Student: The target is a cold shock protein from Actinomycetes: MAHGTVKFFNPEEGWGTIASPDLPAGFDAWVHYSAIELDGFRELQAGEAVEFSYEEVQQDGFCFRATSVRKA

The starting antibody Fv is: VH: QVQLVQSGAEVKKPGSSVKVSCKASGGNFSYHRYSWVRQAPGQGLEWMGGIIPVLDSTNYAQKFQGRVTITADESTSTAYMELSSLRSEDTAVYYCARDRGLFDPKTLTFRSALAIWGQGTTVTVSS VL: QSALTQPASVSASPGQSITISCTGTSSDIRYYDAISWYQQHPGKAPKLLIFDRSKSPSGVSHRFSGSKSGNTASLTISGLQAEDEADYYCASGFFFSPAVFGTGTKVTVL

A model of the two together, with the target as the first chain:
Amino acid sequence: MAHGTVKFFNPEEGWGTIASPDLPAGFDAWVHYSAIELDGFRELQAGEAVEFSYEEVQQDGFCFRATSVRKA
Amino acid sequence: QVQLVQSGAEVKKPGSSVKVSCKASGGNFSYHRYSWVRQAPGQGLEWMGGIIPVLDSTNYAQKFQGRVTITADESTSTAYMELSSLRSEDTAVYYCARDRGLFDPKTLTFRSALAIWGQGTTVTVSS
Amino acid sequence: QSALTQPASVSASPGQSITISCTGTSSDIRYYDAISWYQQHPGKAPKLLIFDRSKSPSGVSHRFSGSKSGNTASLTISGLQAEDEADYYCASGFFFSPAVFGTGTKVTVL
């Protein structure tokens, strides 16, 4: 599990991003609410500390996607 | 009722720069992608680049890398595109367009759809 | 990213159906599920017709439909009408990545 901080989360569209020193420099992971572990309301707040697992997205080039997110 | 209103037409000399504005009405400016797409006379659409303001994240088409700068001002809900070192082939209509970032749960990817377009800004580069 | 190639022109009579292809060079099949389609009348900004392969925005006629097969996305216009005479573009569509427009197709209603 990597450690990160939520940069933003748009509750209307259900997505946001996580910054982490565990990711390559200059890259963040994106997160959809479906990856948030059930803890009542599946929503994140900017500045919130999280633990997360992630994967590279296989498209032209690569990006990181959070696959499981837990509030710290 | 989201609208994108662009700045007016410009006539420029070769070697100069142009900066086109795109003011968004409605909420959620920071969460969308604002793309710049140009169209030379009689030609097709060409994506130049885009910005996601909340991330301060820009992507540029390789063709324009080094000549285009795309910025956003969240306080005025305005995106900007600046193209430098203008040439006659940069004569075109420049559109801004807004993209919502639609999640697809089957592939776990965010899809792009340019649903809202500005009216276009004609830039003419002539000596 | 890949190039997206469209036929330069397609024509048909009113009431007929046409299909516009959009063929890419990417081997990632998810790429072709993300194609969007745009209609552009002369002197006007483009208008989104189809996104996410086959979905339509509110207010777009169901005469427009999208599909894919392999490395090719397709736009079908059924019941062709005079106002469908326009240019049509496909585009690649991942939110966090650079985009590419197809080469464009001029549709002529005979």
């Amino acid at each position: 599990m990597a450690h990160g901080t939520v940069k933003f989360f748009n509750p209307e569209e259900g997505w946001g991003t996580i910054a982490s020193p565990d990711l390559p420099a200059g890259f963040d992971a994106w997160v959809h609410y479906s990856a948030i572990e059930l803890d009542g309301f599946r929503e994140l707040q900017a500045g919130e500390a999280v633990e997360f697992s992630y994967e590279e997205v296989q498209q032209d080039g690569f990006c990181f996607r959070a696959t499981s997110v837990r509030k710290a | 009722q989201v609208q994108l209103v662009q700045s007016g037409a410009e006539v420029k000399k070769p070697g100069s720069s142009v900066k086109v504005s795109c003011k968004a009405s409605g909420g959620n400016f920071s969460y969308h992608r604002y793309s710049w797409v140009r169209q030379a006379p009689g030609q097709g659409l060409e994506w130049m680049g885009g910005i996601i303001p909340v991330l301060d994240s820009t992507n540029y088409a390789q063709k324009f890398q080094g000549r285009v700068t795309i910025t956003a001002d969240e306080s005025t809900s305005t995106a900007y595109m600046e193209l430098s070192s203008l040439r006659s082939e940069d004569t075109a209509v420049y559109y801004c367009a807004r993209d919502r970032g639609l999640f697809d749960p089957k592939t776990l990817t965010f899809r792009s759809a340019l649903a809202i377009w500005g009216q276009g800004t004609t830039v003419t580069v002539s000596s | 990213q890949s190039a997206l190639t469209q036929p330069a022109s397609v024509s048909a009579s009113p009431g007929q159906s046409i299909t516009i292809s959009c063929t890419g060079t990417s081997s990632d099949i998810r790429y072709y599920d993300a194609i969007s389609w745009y209609q552009q009348h002369p002197g006007k900004a483009p208008k989104l017709l189809i996104f996410d392969r086959s979905k339509s925005p509110s207010g777009v006629s169901h005469r427009f439909s999208g599909s894919k097969s392999g490395n090719t996305a397709s736009l079908t216009i059924s019941g062709l009408q005079a106002e469908d005479e326009a240019d049509y573009y496909c585009a690649s569509g991942f939110f966090f990545s650079p985009a590419v427009f197809g080469t464009g197709t001029k549709v002529t209603v005979l």

Tutor: Every structure and binding outcome here is a computed prediction, not a measurement.

Student: Numbering each chain sequentially, what do VH L55->Q, F103->S and T109->G do together?

Tutor: The mutant ranks worse than the start, which remains the incumbent. L55 in CDR-H2 lay against target F8, while in CDR-H3, F103 met target W30 and H32, and T109 grazed Q59. No reliable pose emerges. Losing hydrophobic cover for those rings may hurt, but the edits cannot be separated.

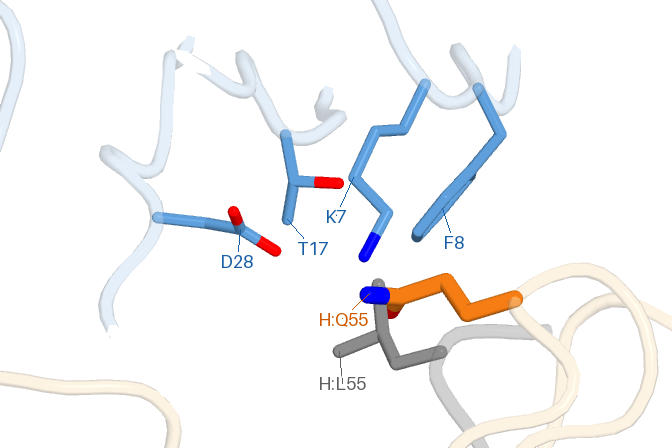
VH L55->Q near target K7, F8, T17 and D28, with the old side chain gray, the new one orange and target residues blue. In every panel, a dashed line is a polar contact in that particular model; the description keeps to bonds found in a majority of the models.

Student: And VH F103->M alone?

Tutor: It ranks about level, so F103 stays. Methionine also rests on target W30 and H32, suggesting that a long hydrophobic side chain can stand in for the ring.

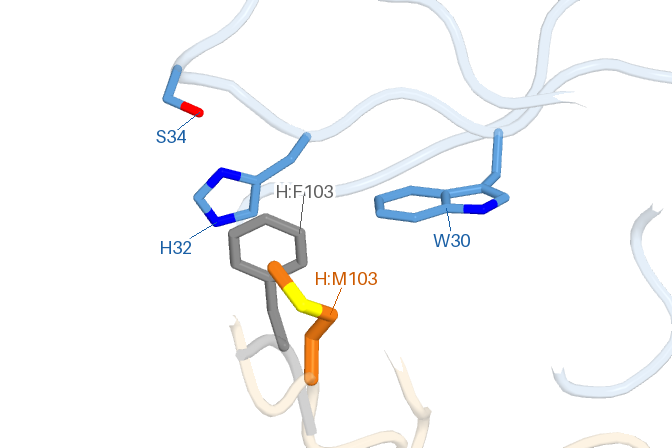
VH F103->M beside target W30, H32 and S34.

Student: What about VH Y31->L in CDR-H1 with VL F95->L in CDR-L3?

Tutor: This pair ranks better and becomes the incumbent. L31 keeps tyrosine's contacts with target F8 and N10 and adds a backbone hydrogen bond to N10. L95 still meets target W15. The new bond may help, though neither edit can claim the credit alone.

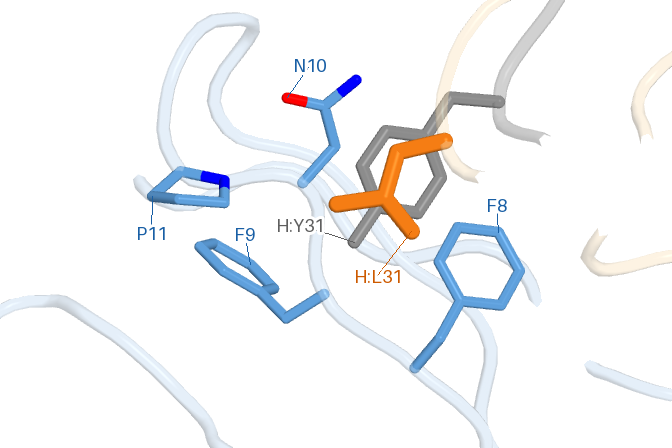
VH Y31->L with target F8, F9, N10 and P11.

Student: How does VH R98->H in CDR-H3 fare?

Tutor: Worse than the incumbent. Arginine formed a salt bridge with target E12, and the mutant has no dependable pose. Shorter, mostly neutral histidine may replace neither that bridge nor any support arginine gives its own loop.

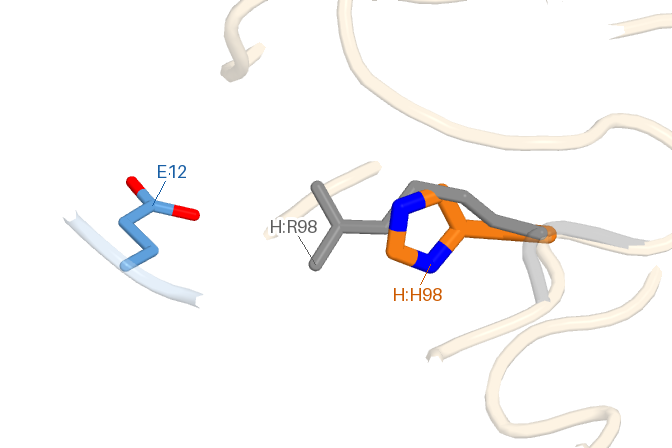
VH R98->H near target E12.

Student: What happens with VH F103->V?

Tutor: The ranking is far worse. Phenylalanine covered target W30 and H32, whereas the valine mutant cannot be placed with confidence. Since methionine is tolerated, the site probably needs reach as well as hydrophobicity.

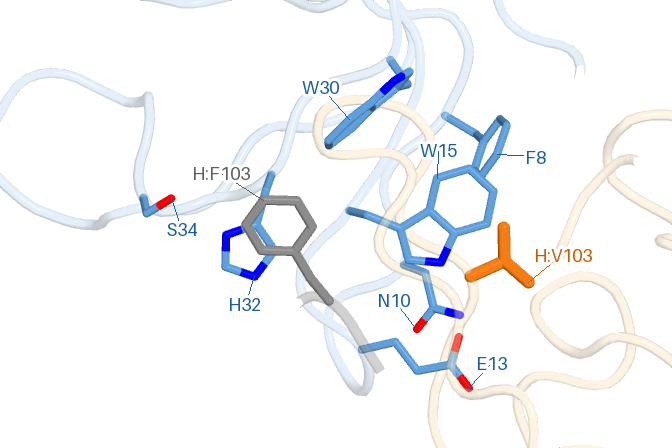
VH F103->V laid onto the earlier pose, with target W15, W30 and H32 among the residues drawn.

Student: And VH G101->H, also in CDR-H3?

Tutor: It ranks better, and H101 is carried forward. Glycine offered only a backbone hydrogen bond to target E13. Histidine keeps that, adds another hydrogen bond and leans against the glutamate. A side chain able to engage this acidic loop residue seems useful.

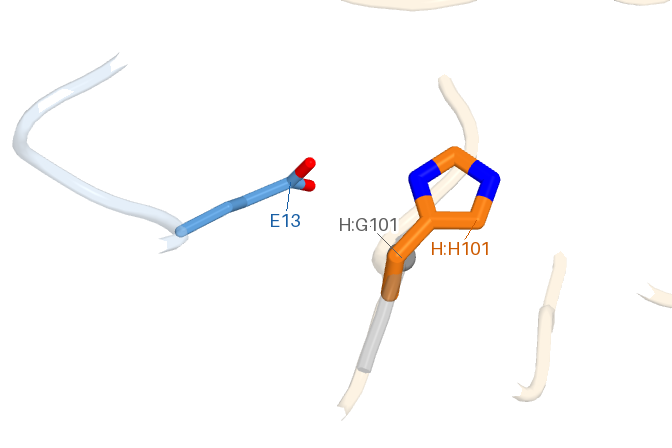
VH G101->H beside target E13.

Student: What of VH V54->I, F103->T and F110->I?

Tutor: Together they rank worse. I54 in CDR-H2 still touches target F8. T103 keeps W30 and H32, adds W15 and hydrogen-bonds to H32, which VH P105 now also contacts. I110 in CDR-H3 retains target W15 and W30 but loses H32. These contacts do not clearly explain the decline.

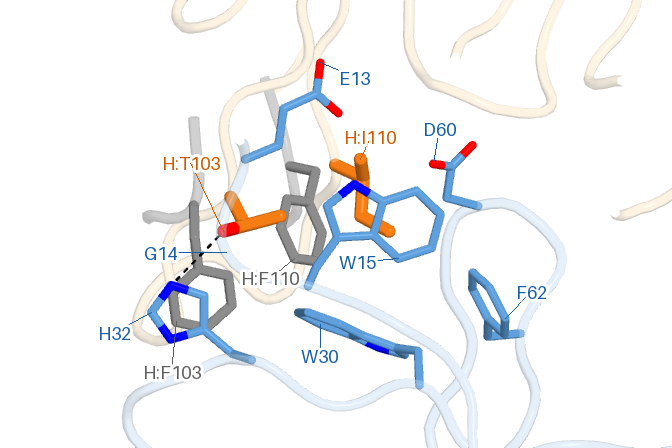
VH F103->T and F110->I near target W15, W30 and H32.

Student: Suppose VH L55->V comes with VL L95->F and F96->V.

Tutor: That mutant ranks far worse. V55 touches target K7 as well as F8, and F95 stays on W15. But F96 in CDR-L3 spanned target W15, D60 and F62, and valine makes no lasting contact. The bridge from VH R98 to target E12 also goes. Shrinking F96 is a plausible cause, though it is not isolated.

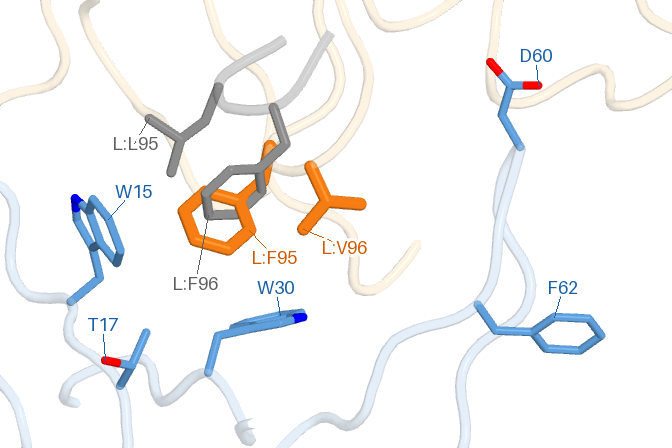
VL F96->V and L95->F near target W15, W30, D60 and F62.

Student: How about VH F110->Y?

Tutor: It ranks worse. Tyrosine keeps the contacts with target W15, W30 and H32 and adds hydrogen bonds to the backbone of E13 and G14. Perhaps burying a hydroxyl here costs more than those bonds return.

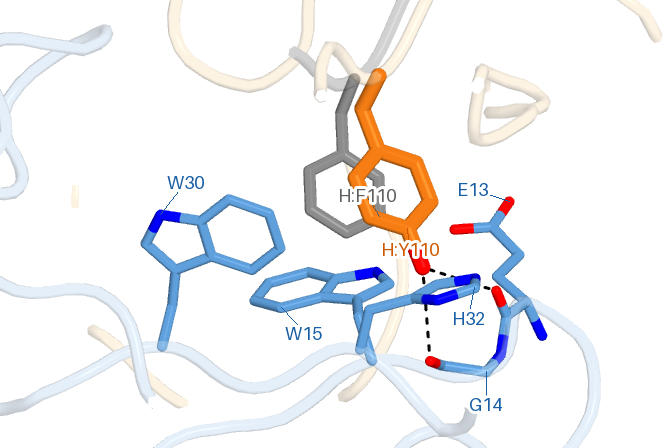
VH F110->Y with target E13, G14, W15, W30 and H32.

Student: And VH L31->D?

Tutor: Far worse, with no trustworthy pose. Leucine nestled against target F8 and N10, with a backbone bond to N10. Aspartate probably suits F8's ring poorly and may be repelled by the acidic loop nearby.

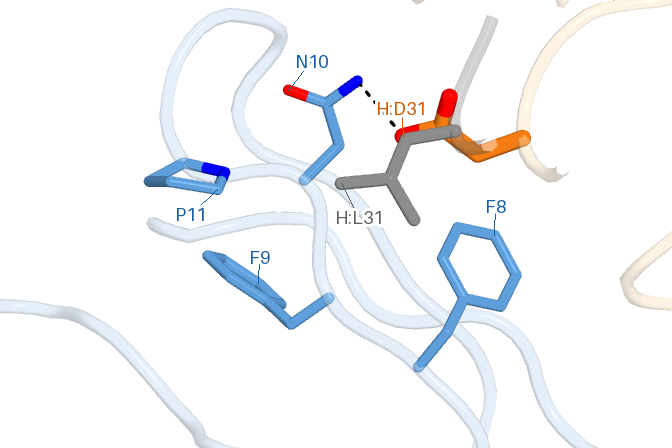
VH L31->D beside target F8, F9, N10 and P11.

Student: What do VH R98->S and F103->R give?

Tutor: A far worse ranking. R98 paired with target E12 and F103 with W30 and H32, but now the binding geometry is uncertain. Either edit could be responsible, since both positions have suffered from single substitutions.

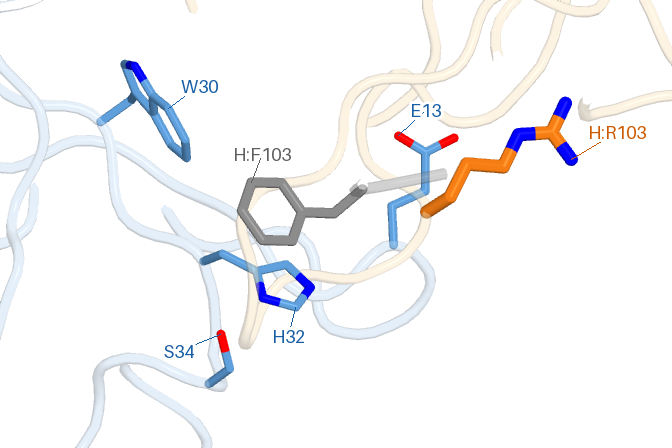
VH F103->R laid onto the earlier pose, near target E13, W30, H32 and S34.

Student: What about VH L31->F?

Tutor: There is no real change in rank, so L31 stays. Phenylalanine preserves the contacts with target F8 and N10, backbone bond included, and VH L55 picks up target F62. The site seems to accept either hydrophobic shape.

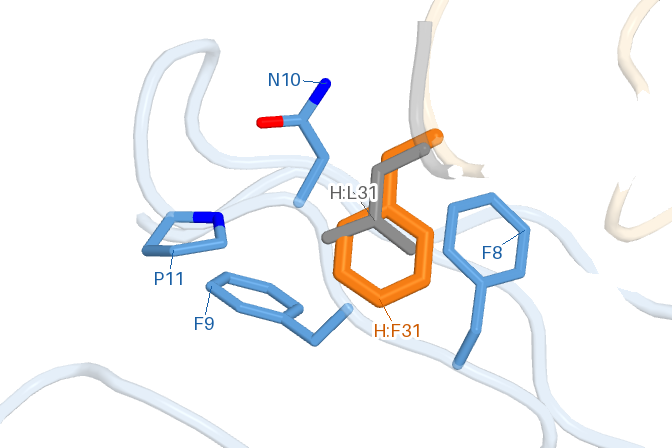
VH L31->F beside target F8, F9, N10 and P11.

Student: And VH F103->G with VL S97->A and P98->T?

Tutor: The three rank far worse and yield no convincing pose. F103 covered target W30 and H32. In CDR-L3, S97 touched target D60, while P98 had no regular partner. Removing the side chain at 103 fits the valine result, but the VL edits may contribute.

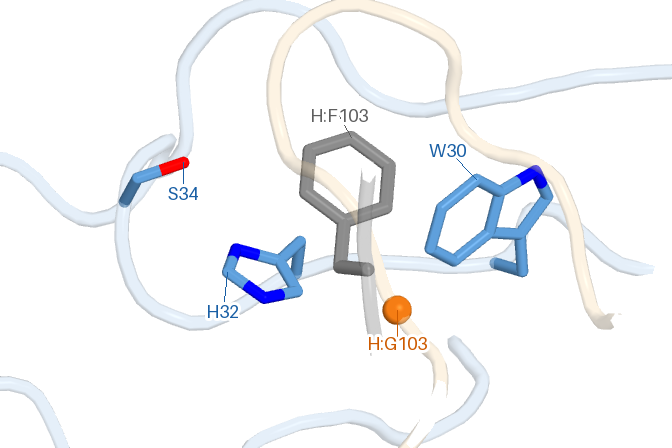
VH F103->G near target W30, H32 and S34.

Student: How does VH H101->K do?

Tutor: It ranks about the same, and H101 is kept. Lysine touches target E13 without histidine's hydrogen bonds, and the pose shifts. VH L102 and F103 gain backbone bonds to E13, and L102 reaches target W15. Meanwhile, VH L31 loses its bond to target N10, R98 its bridge to E12, and L108 its contact with R65. Gains and losses appear to cancel.

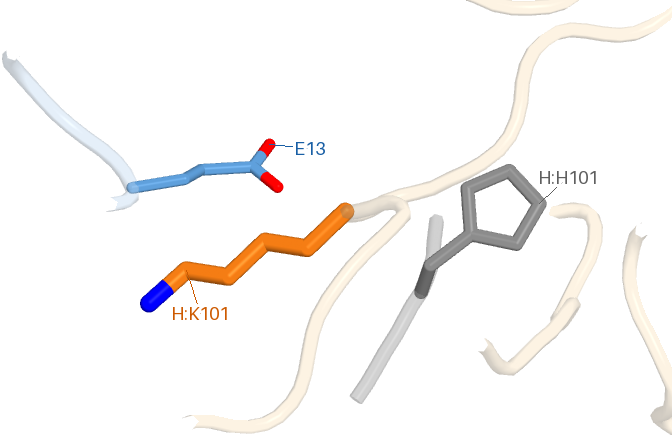
VH H101->K beside target E13, with the old binder laid onto the new pose.

Student: What about VH D99->P in CDR-H3?

Tutor: This one ranks far worse. Aspartate only brushed target E13, so lost contact hardly explains why the mutant has no credible pose. Proline restricts the backbone and may distort the loop.

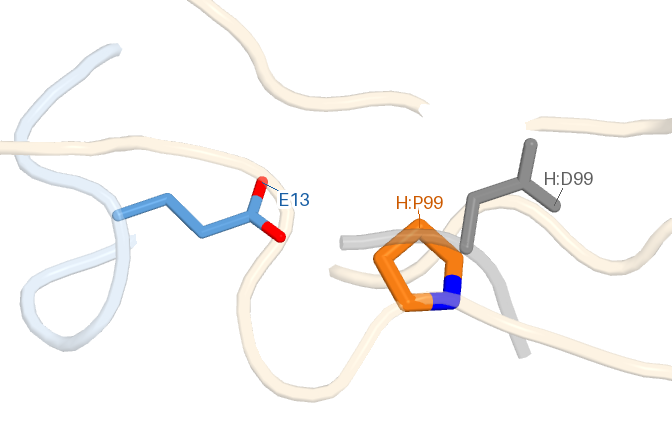
VH D99->P laid onto the earlier pose, near target E13.

Student: And VH F110->L?

Tutor: Leucine ranks better, giving a new incumbent. It keeps target W15 and W30 but lets go of H32. VH H32 gains contact with target E13, VH L55 with K7, and VH H101 with W15, while VL F96 leaves target D60. A smaller nonpolar side chain may let its neighbours settle in. Shape could matter too, although isoleucine appears only alongside other edits.

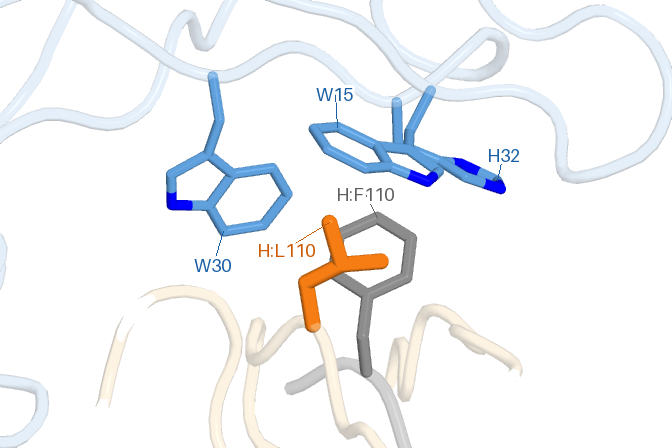
VH F110->L with target W15, W30 and H32.

Student: What happens with VH H32->Y, R33->V and L108->G?

Tutor: The mutant ranks better and takes over. In CDR-H1, histidine touched only target E13, whereas Y32 spans N10, E12 and E13 and hydrogen-bonds to E12. R33 had no steady partner, and V33 grazes target W15. In CDR-H3, L108 rested on target R65, while G108 just skims W30, V57 and R65. VH F103 now reaches R65, and VH R98 loses its bridge to target E12. Y32 may compensate for that bridge, but the credit belongs to the trio.

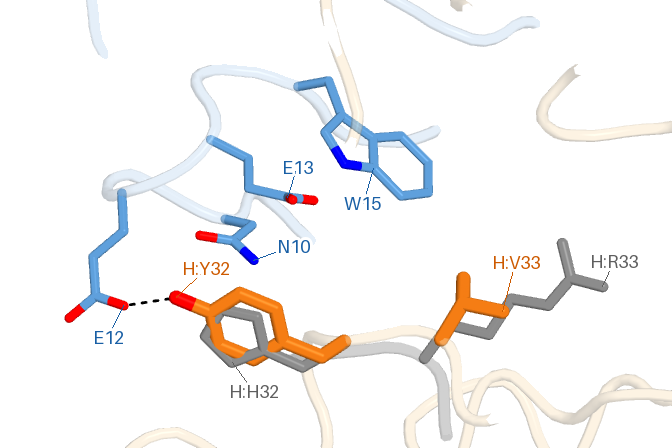
VH H32->Y and R33->V near target N10, E12, E13 and W15.

Student: Which design is best overall?

Tutor: That last mutant, which ranks far better than the start, with a moderately confident predicted interface. It carries VH Y31->L, H32->Y, R33->V, G101->H, L108->G and F110->L, plus VL F95->L.

Its sequence is: VH: QVQLVQSGAEVKKPGSSVKVSCKASGGNFSLYVYSWVRQAPGQGLEWMGGIIPVLDSTNYAQKFQGRVTITADESTSTAYMELSSLRSEDTAVYYCARDRHLFDPKTGTLRSALAIWGQGTTVTVSS VL: QSALTQPASVSASPGQSITISCTGTSSDIRYYDAISWYQQHPGKAPKLLIFDRSKSPSGVSHRFSGSKSGNTASLTISGLQAEDEADYYCASGFLFSPAVFGTGTKVTVL

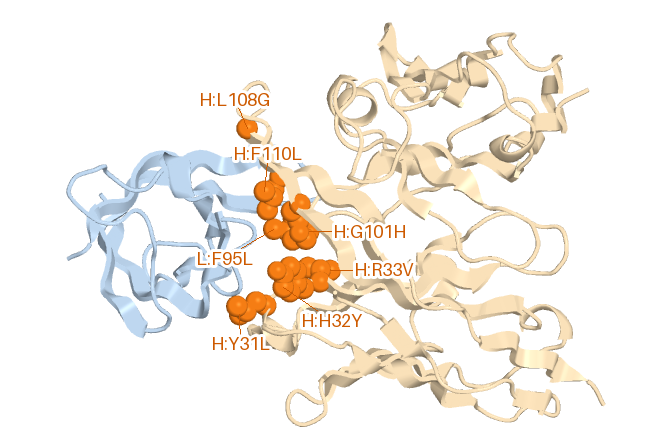
The whole final complex, with the target pale blue, the binder pale orange and side chains that differ from the start as orange spheres.

Student: So what does this target want from a binder?

Tutor: The predictions favor hydrophobic cover for the rings on its strands. VH L31, V54 and L55 surround target F8, and phenylalanine also serves at 31. VH 103 needs a long hydrophobic side chain, phenylalanine or methionine, over target W30 and H32. Target W15 and W30 take leucine at VH 110, with VL L95 and F96 alongside.

At the polar edge, they favor hydrogen bonds: the VH L31 backbone to target N10, VH Y32 to E12, and VH H101 to E13, though lysine at 101 does about as well. VL R30 also bonds to the backbone of target Q58, and VL F94 rests on Q59, but neither position is varied.

They disfavor short side chains at VH 103, aspartate at VH 31, proline at VH 99, tyrosine at VH 110 and, less certainly, shrinking VL F96. VH R98 is best kept, even though its salt bridge appears dispensable. Extra hydrogen bonds alone do not guarantee stronger predicted binding.